# Minibinder design against an integron protein from Bermanella marisrubri

A tyrosine, the site's only aromatic residue, marks the surface studied on this integron protein from Bermanella marisrubri. Its strand neighbours are hydrophobic, while the surrounding loops carry aspartates, serines and a threonine. All structures and outcomes here come from computational prediction, and no binding was measured.

Target: MFRESKLKHYLFLGLLVIAANKVCAESVPVMVGGYEELDACSTLAAITERMPLFSAPNASTKVVVTMEKGTYFVICDSAIGGWSGIVFGDDLSSCGLTSPIATRKPYGGECHSGWIKSEKIEIIAG

Starting binder, 82 residues: DPRKKVIKFMFLKYMNQTKLPKEEKRRRLIEKLDKLHKEKGLPFEPSEDLEKVDEDYLFKIFDKNPKSESVILQALKELRAQ

Predicted complex (target, then binder):
């Protein structure tokens, strides 16, 4: 009926999942500030379709949250391969990005931050 | 309304990043809104009281005529670029 080989298989798969989680836990912070006139982030945009927000500029990394179509966000960073580093939340004005940030630094505020592919973005304001 | 959140964000960026007295920033915003509404053929009645020129004032403009949204965002964008 139930066999030790099946139990060992599940334990082995569990160990692989733990190891994969360490690799999938890669996180690249979204950098803010240091733009023209000390702007915190460069661009206001909206997502044009439902899309995952990744923890790093790589689709194999964790999904931080899934963004719904029409969600507004700010673009603060970029990476090779058409990736945008963004910040968004229920209230963009509460993300700490309406005032100048002189020195480029990792986003440390309470809003969501992460990486999306840039091809599904509608630019609202620079 | 998510469009009001965008208006609020852009207004606060203008007010926080422009190196001018608060009253002067509000005056320039009214002038720009008036100019752009006229250029687009949209109705607009400028406020006589600069102290009332805040995000709620912009929300009232948007509520009265949703087509004013593009004018509000354009004004805030152009004023920041100066």
């Amino acid at each position: 009926m139930f066999r030790e080989s099946k139990l060992k298989h599940y334990l082995f798969l569990g160990l692989l999942v733990i190891a994969a989680n360490k690799v999938c836990a890669e996180s690249v912070p979204v950098m803010v500030g240091g733009y023209e006139e000390l702007d915190a982030c460069s661009t206001l945009a909206a997502i044009t379709e439902r899309m995952p927000l990744f923890s790093a500029p790589n689709a194999s990394t964790k999904v931080v949250v899934t963004m719904e179509k029409g969600t507004y966000f700010v673009i603060c960073d970029s990476a090779i391969g058409g990736w945008s580093g963004i910040v968004f939340g229920d209230d963009l004005s509460s993300c700490g990005l309406t005032s100048p940030i002189a020195t480029r630094k990792p986003y440390g505020g309470e809003c969501h931050s992460g990486w999306i592919k840039s091809e599904k973005i509608e630019i609202i304001a620079g | 309304d998510p469009r009001k959140k965008v208006i609020k964000f852009m207004f606060l960026k203008y007010m926080n990043q422009t190196k001018l007295p608060k009253e002067e920033k509000r005056r320039r915003l009214i002038e720009k809104l008036d100019k752009l509404h006229k250029e687009k053929g949209l109705p607009f009645e400028p406020s006589e009281d600069l102290e009332k020129v805040d995000e709620d004032y912009l929300f009232k403009i948007f509520d009265k005529n949703p087509k004013s949204e593009s004018v509000i965002l354009q004004a805030l964008k152009e004023l920041r670029a100066q």

Changes are always in the binder, and target residues are identified as such. Each variant is made from the running best and compared with it.

## 1. V6P/M10E/Q17S

In helix 1, V6 rests on target L44 and Y72, and M10 on target L44 and A125. Q17 hydrogen-bonds to target D39 and touches target P100. The variant probably binds far less strongly and is dropped. No reliable pose emerges, plausibly because proline disrupts the helix and glutamate brings charge to a hydrophobic patch.

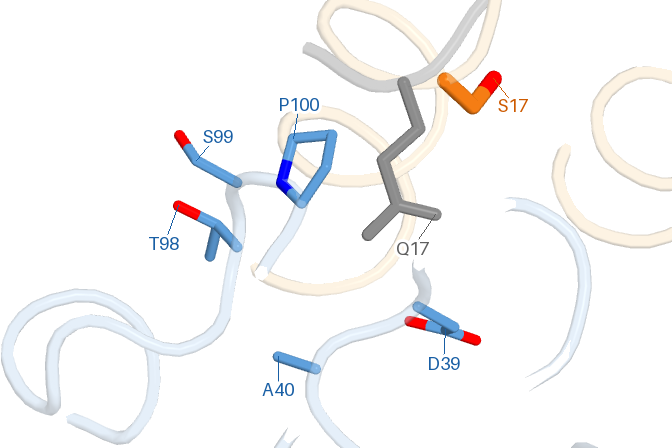
Q17S laid onto the earlier pose near target D39 and P100, with old side chains gray, new ones orange and target residues blue. Only one of the repeated predictions is pictured each time, with dashes for its possible hydrogen bonds; the text goes by what most predictions agree on, which may be fewer bonds.

## 2. N16F

N16, in helix 1, hydrogen-bonds to target T98 and S99. Phenylalanine is predicted to make the binder less sticky and is not kept. The docking becomes uncertain, likely because the ring cannot replace those hydrogen bonds.

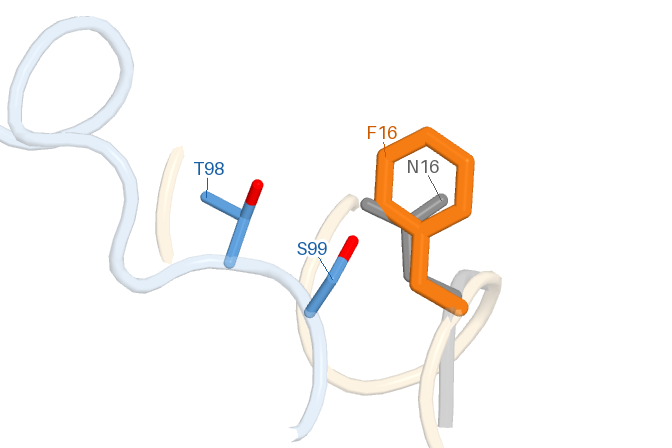
N16F beside target T98 and S99.

## 3. L12E/N16G/K32L

L12, in helix 1, lies against target T98, N16 bonds to the same loop, and K32 in helix 2 has no lasting contact. Should these changes be made, recognition is expected to deteriorate, so the starting design stays. The model cannot place this variant reliably. Losing the N16 amide may contribute, though no change is isolated.

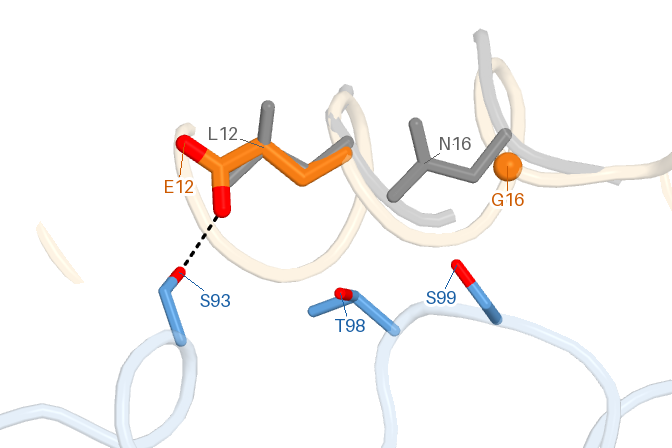
N16G and L12E near target S93, T98 and S99.

## 4. K13Y/N16S/R80H

K13 in helix 1 and R80 in helix 4 both form salt bridges with target D39. K13 also touches target T98, one of N16's partners. Applied to this binder, the set is predicted to be detrimental and is discarded. No dependable pose results, perhaps because D39 loses both positive partners and serine has less reach than asparagine.

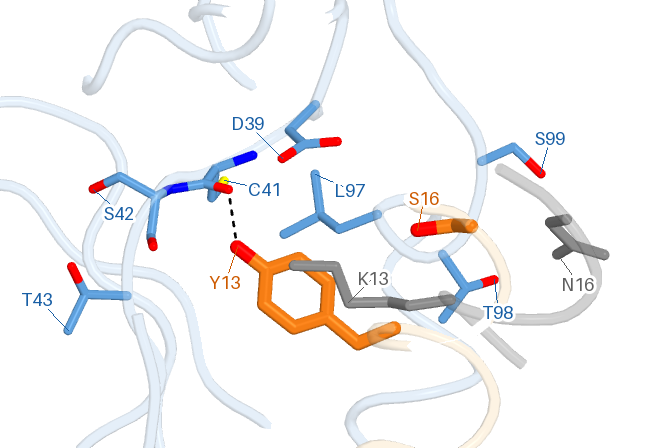
K13Y and N16S near target D39, T98 and S99.

## 5. R26N/L73H

R26, in helix 2, has no persistent target contact, and L73 in helix 4 grazes target I124. The bottom line is improved predicted binding, and this becomes the running best. N26 makes no steady contact either, and H73 still only grazes I124, so the contacts do not explain the gain.

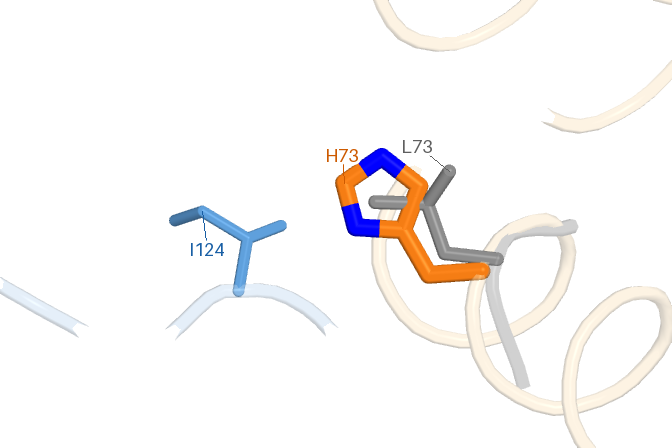
L73H beside target I124.

## 6. V6L/M10A/Q17K

In the running best, V6 touches target Y72, M10 touches target L44, and Q17 contacts target D39 and P100. When these changes are introduced, the modelled complex is tighter, and all three are kept.

L6 spans target L44, Y72 and I124, while A10 only brushes L44. K17 keeps P100 but lacks the hydrogen bond to D39. Elsewhere, R3 meets target Y72, H73 meets target A125, and K13 bonds to the backbone of target L97, although F9 loses a backbone bond to target S93. A larger residue at 6 with a smaller one at 10 may seat the helix better.

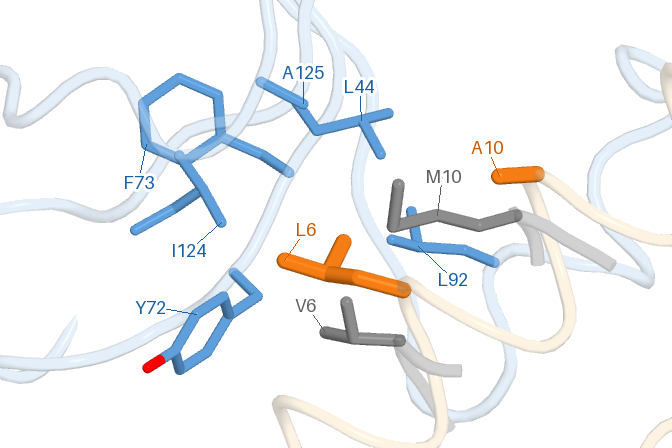
V6L and M10A near target L44, Y72 and I124.

## 7. K17Q/E69D

K17 sits on target P100, and E69 in helix 4 skims target I124. The variant probably binds much less strongly and is set aside. Its placement is unresolved. Glutamine at 17 allowed docking in earlier designs, and these light contacts hardly explain so large a loss.

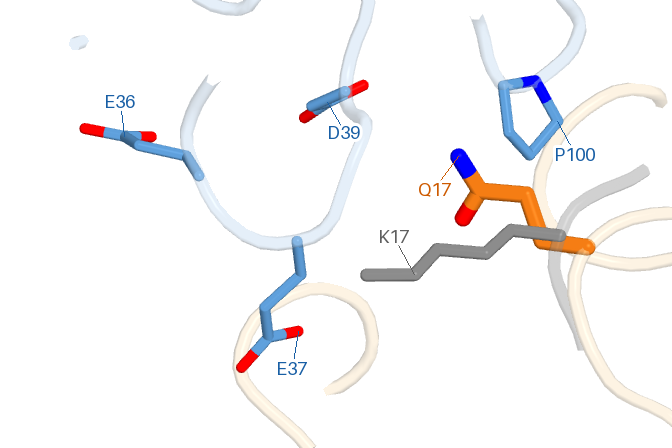
K17Q laid onto the earlier pose near target E36, E37, D39 and P100.

## 8. K60R/E69L/V71P

Neither K60 in helix 3 nor V71 in helix 4 steadily contacts the target, and E69 only skims target I124. These changes render the binder far less sticky in the prediction and are dropped. No trustworthy pose forms. Proline lacks a backbone amide hydrogen and may distort helix 4.

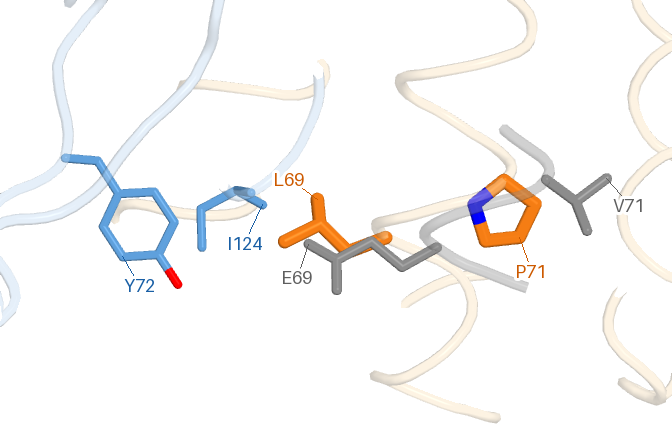
E69L and V71P near target Y72 and I124.

## 9. E69L/S70Q/Q74R

Of these helix 4 residues, only E69 reaches the target, lightly at I124. Should the changes be made, recognition is expected to improve, and the variant becomes the running best.

L69 packs against target I124, Q70 hydrogen-bonds to its backbone, and R74 makes no lasting contact. H73 gains a bond to the backbone of target S42 and contacts with target L44 and G126. N16 loses its bond to target S99, and K77 its packing on target G126. Helix 4 seems better anchored, which suggests that E69L was not the main problem in variant 8.

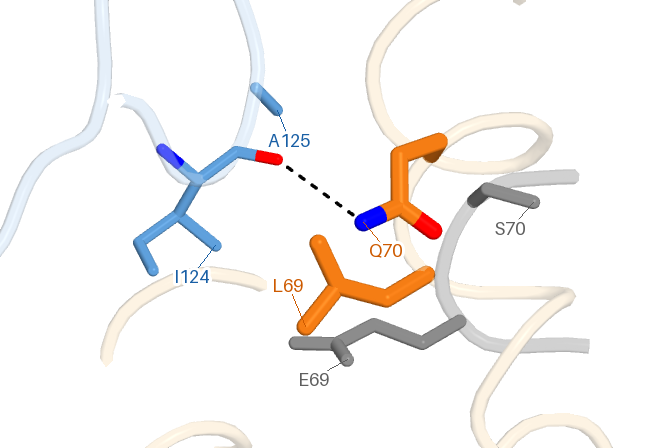
E69L and S70Q beside target I124 and A125.

## 10. R3Y/L12H

In helix 1, R3 leans on target Y72 and L12 on target T98. Applied to this binder, the pair is predicted to be highly detrimental and is not kept. The docking is unreliable. Rigid rings may fit these spots poorly, but either change could be responsible.

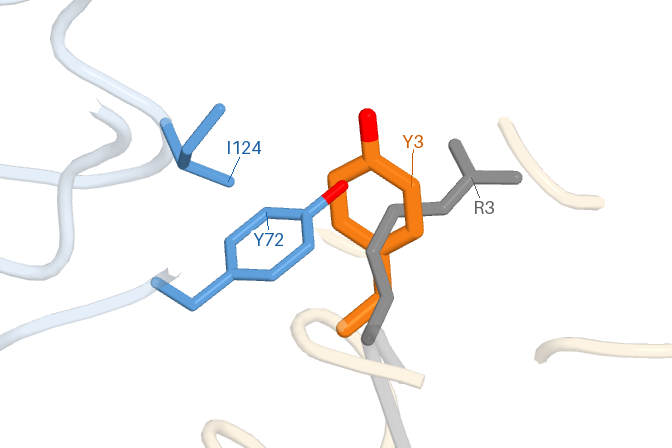
R3Y laid onto the earlier pose near target Y72 and I124.

## 11. R3F/L6F/K8R

R3 touches target Y72, L6 covers target L44, Y72 and I124, and K8 in helix 1 touches target S93. The bottom line is much poorer predicted binding, so the running best stands.

F3 packs against target Y72 and I124, F6 shifts to target L44, V74 and A125, and R8 forms a salt bridge with target D91. However, F9 and H73 both lose target L44, and N16 loses its bond to target T98. The bulky rings may gain their contacts by displacing more useful ones.

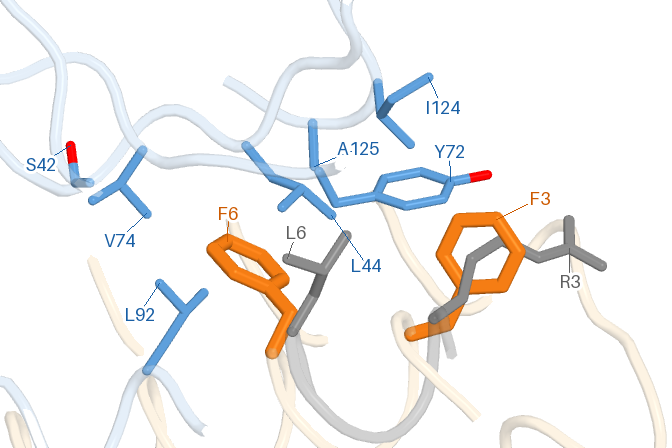
L6F and R3F near target L44, Y72, V74, I124 and A125.

## 12. L6M/K17R/R80S

L6 covers the hydrophobic patch, K17 touches target L38 and P100, and R80 pairs with target D39. When these changes are introduced, the modelled complex is far weaker, and they are discarded. No convincing pose remains. Losing the R80 salt bridge is one possible cause, as in variant 4.

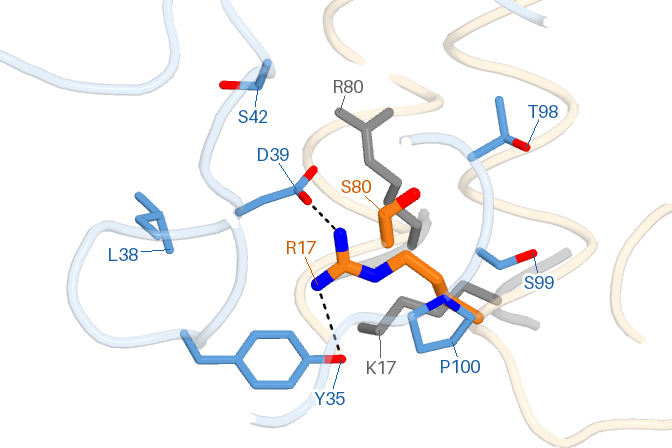
K17R and R80S near target L38, D39 and P100.

## 13. L12E

L12 rests against target T98. The L12E variant probably binds far less strongly and is dropped. The model finds no settled pose, suggesting that a carboxylate is a poor substitute for leucine's nonpolar contact with the threonine.

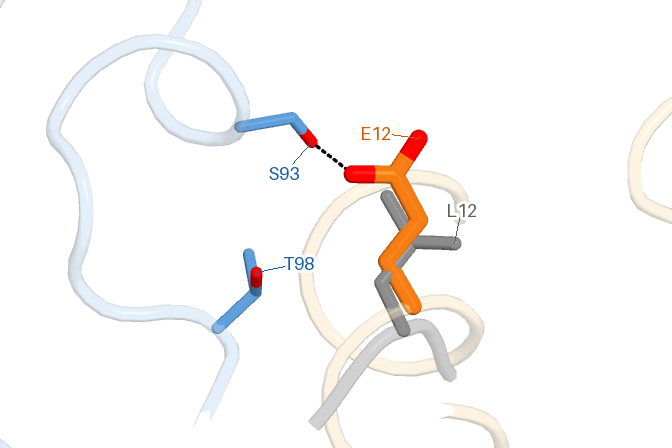
L12E beside target S93 and T98.

## 14. P2F/K77A

P2, at the start of helix 1, touches target Y72. K77 in helix 4 touches target S42 and hydrogen-bonds to the backbone of target G126. The pair is predicted to make the binder much less sticky and is not kept. The pose is uncertain. Alanine cannot make lysine's bond, and phenylalanine may crowd Y72.

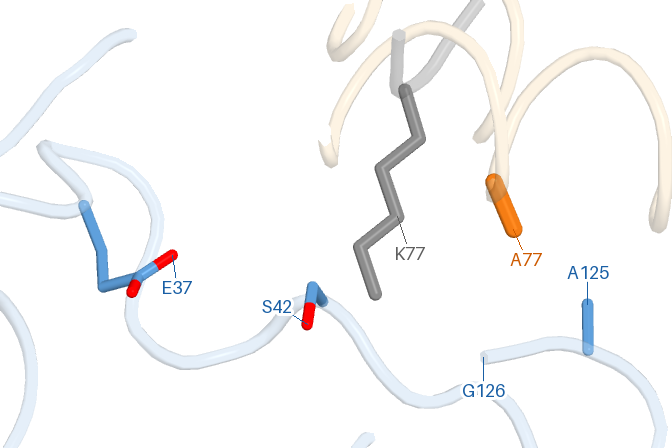
K77A near target S42, A125 and G126.

## 15. M15Y

M15, in helix 1, has no steady target contact. Should M15Y be made, recognition is expected to improve, and it becomes the running best. Y15 has no steady contact either, and K77 loses its packing on target S42, so the contacts offer no explanation.

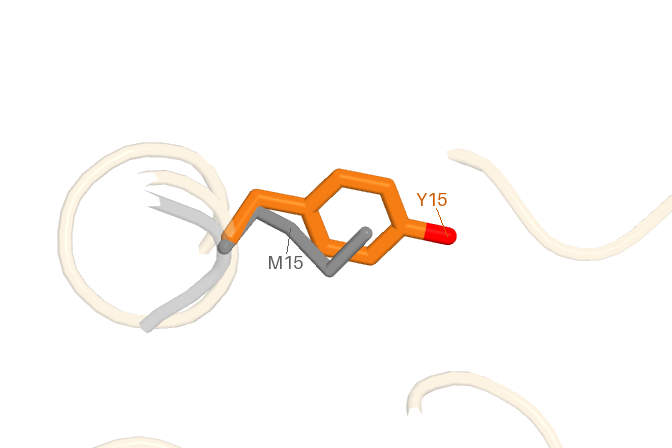
M15Y, with no target residue close enough to be drawn.

## 16. L12E

L12 still rests on target T98, now with Y15 nearby in the binder. Applied to this binder, L12E is predicted to be detrimental and is dropped, though the loss is smaller than in variant 13. E12 touches T98 and hydrogen-bonds to target S93, but that bond apparently does not make up for replacing the nonpolar leucine.

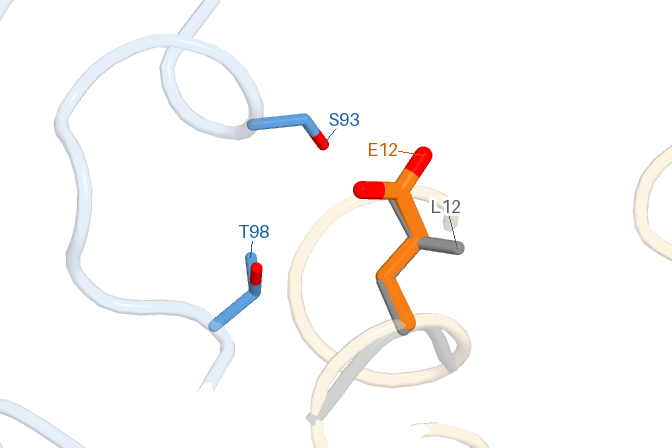
L12E beside target S93 and T98.

## What this target wants

The overall best is variant 15, carrying V6L/M10A/M15Y/Q17K/R26N/E69L/S70Q/L73H/Q74R. It has a confidently modelled interface and is predicted to bind far better than the starting design.

Final binder: DPRKKLIKFAFLKYYNKTKLPKEEKNRRLIEKLDKLHKEKGLPFEPSEDLEKVDEDYLFKIFDKNPKSLQVIHRALKELRAQ

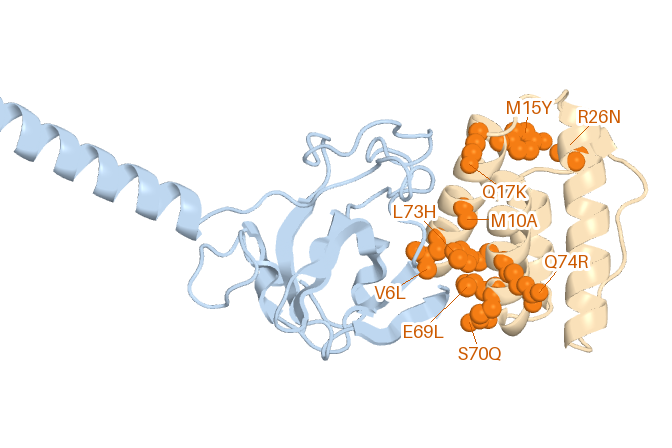
The final complex, with the target pale blue, the binder pale orange and changed side chains as orange spheres.

The predictions favor hydrophobic packing from helix 1: L6 on target L44 and Y72, with a small residue at 10, and F9, never varied, against target L44, V74, L92, L97 and T98. At target T98, they favor nonpolar L12 and a hydrogen-bonding amide at 16, the two contacts tested by single changes. Positive K13 and R80 complement target D39.

In helix 4, the favored arrangement puts hydrophobic L69 on target I124, with polar Q70, H73 and K77 bonding to the backbone of target I124, S42 and G126, respectively. Tyrosine is favored at 15 for reasons the contacts do not show.

The predictions argue against glutamate at 12 and phenylalanine at 16. With less certainty, since these changes came in groups, they also disfavor prolines within the interface helices, aromatic rings at 2, 3 and 6, and removing the positive charges at 13, 77 and 80.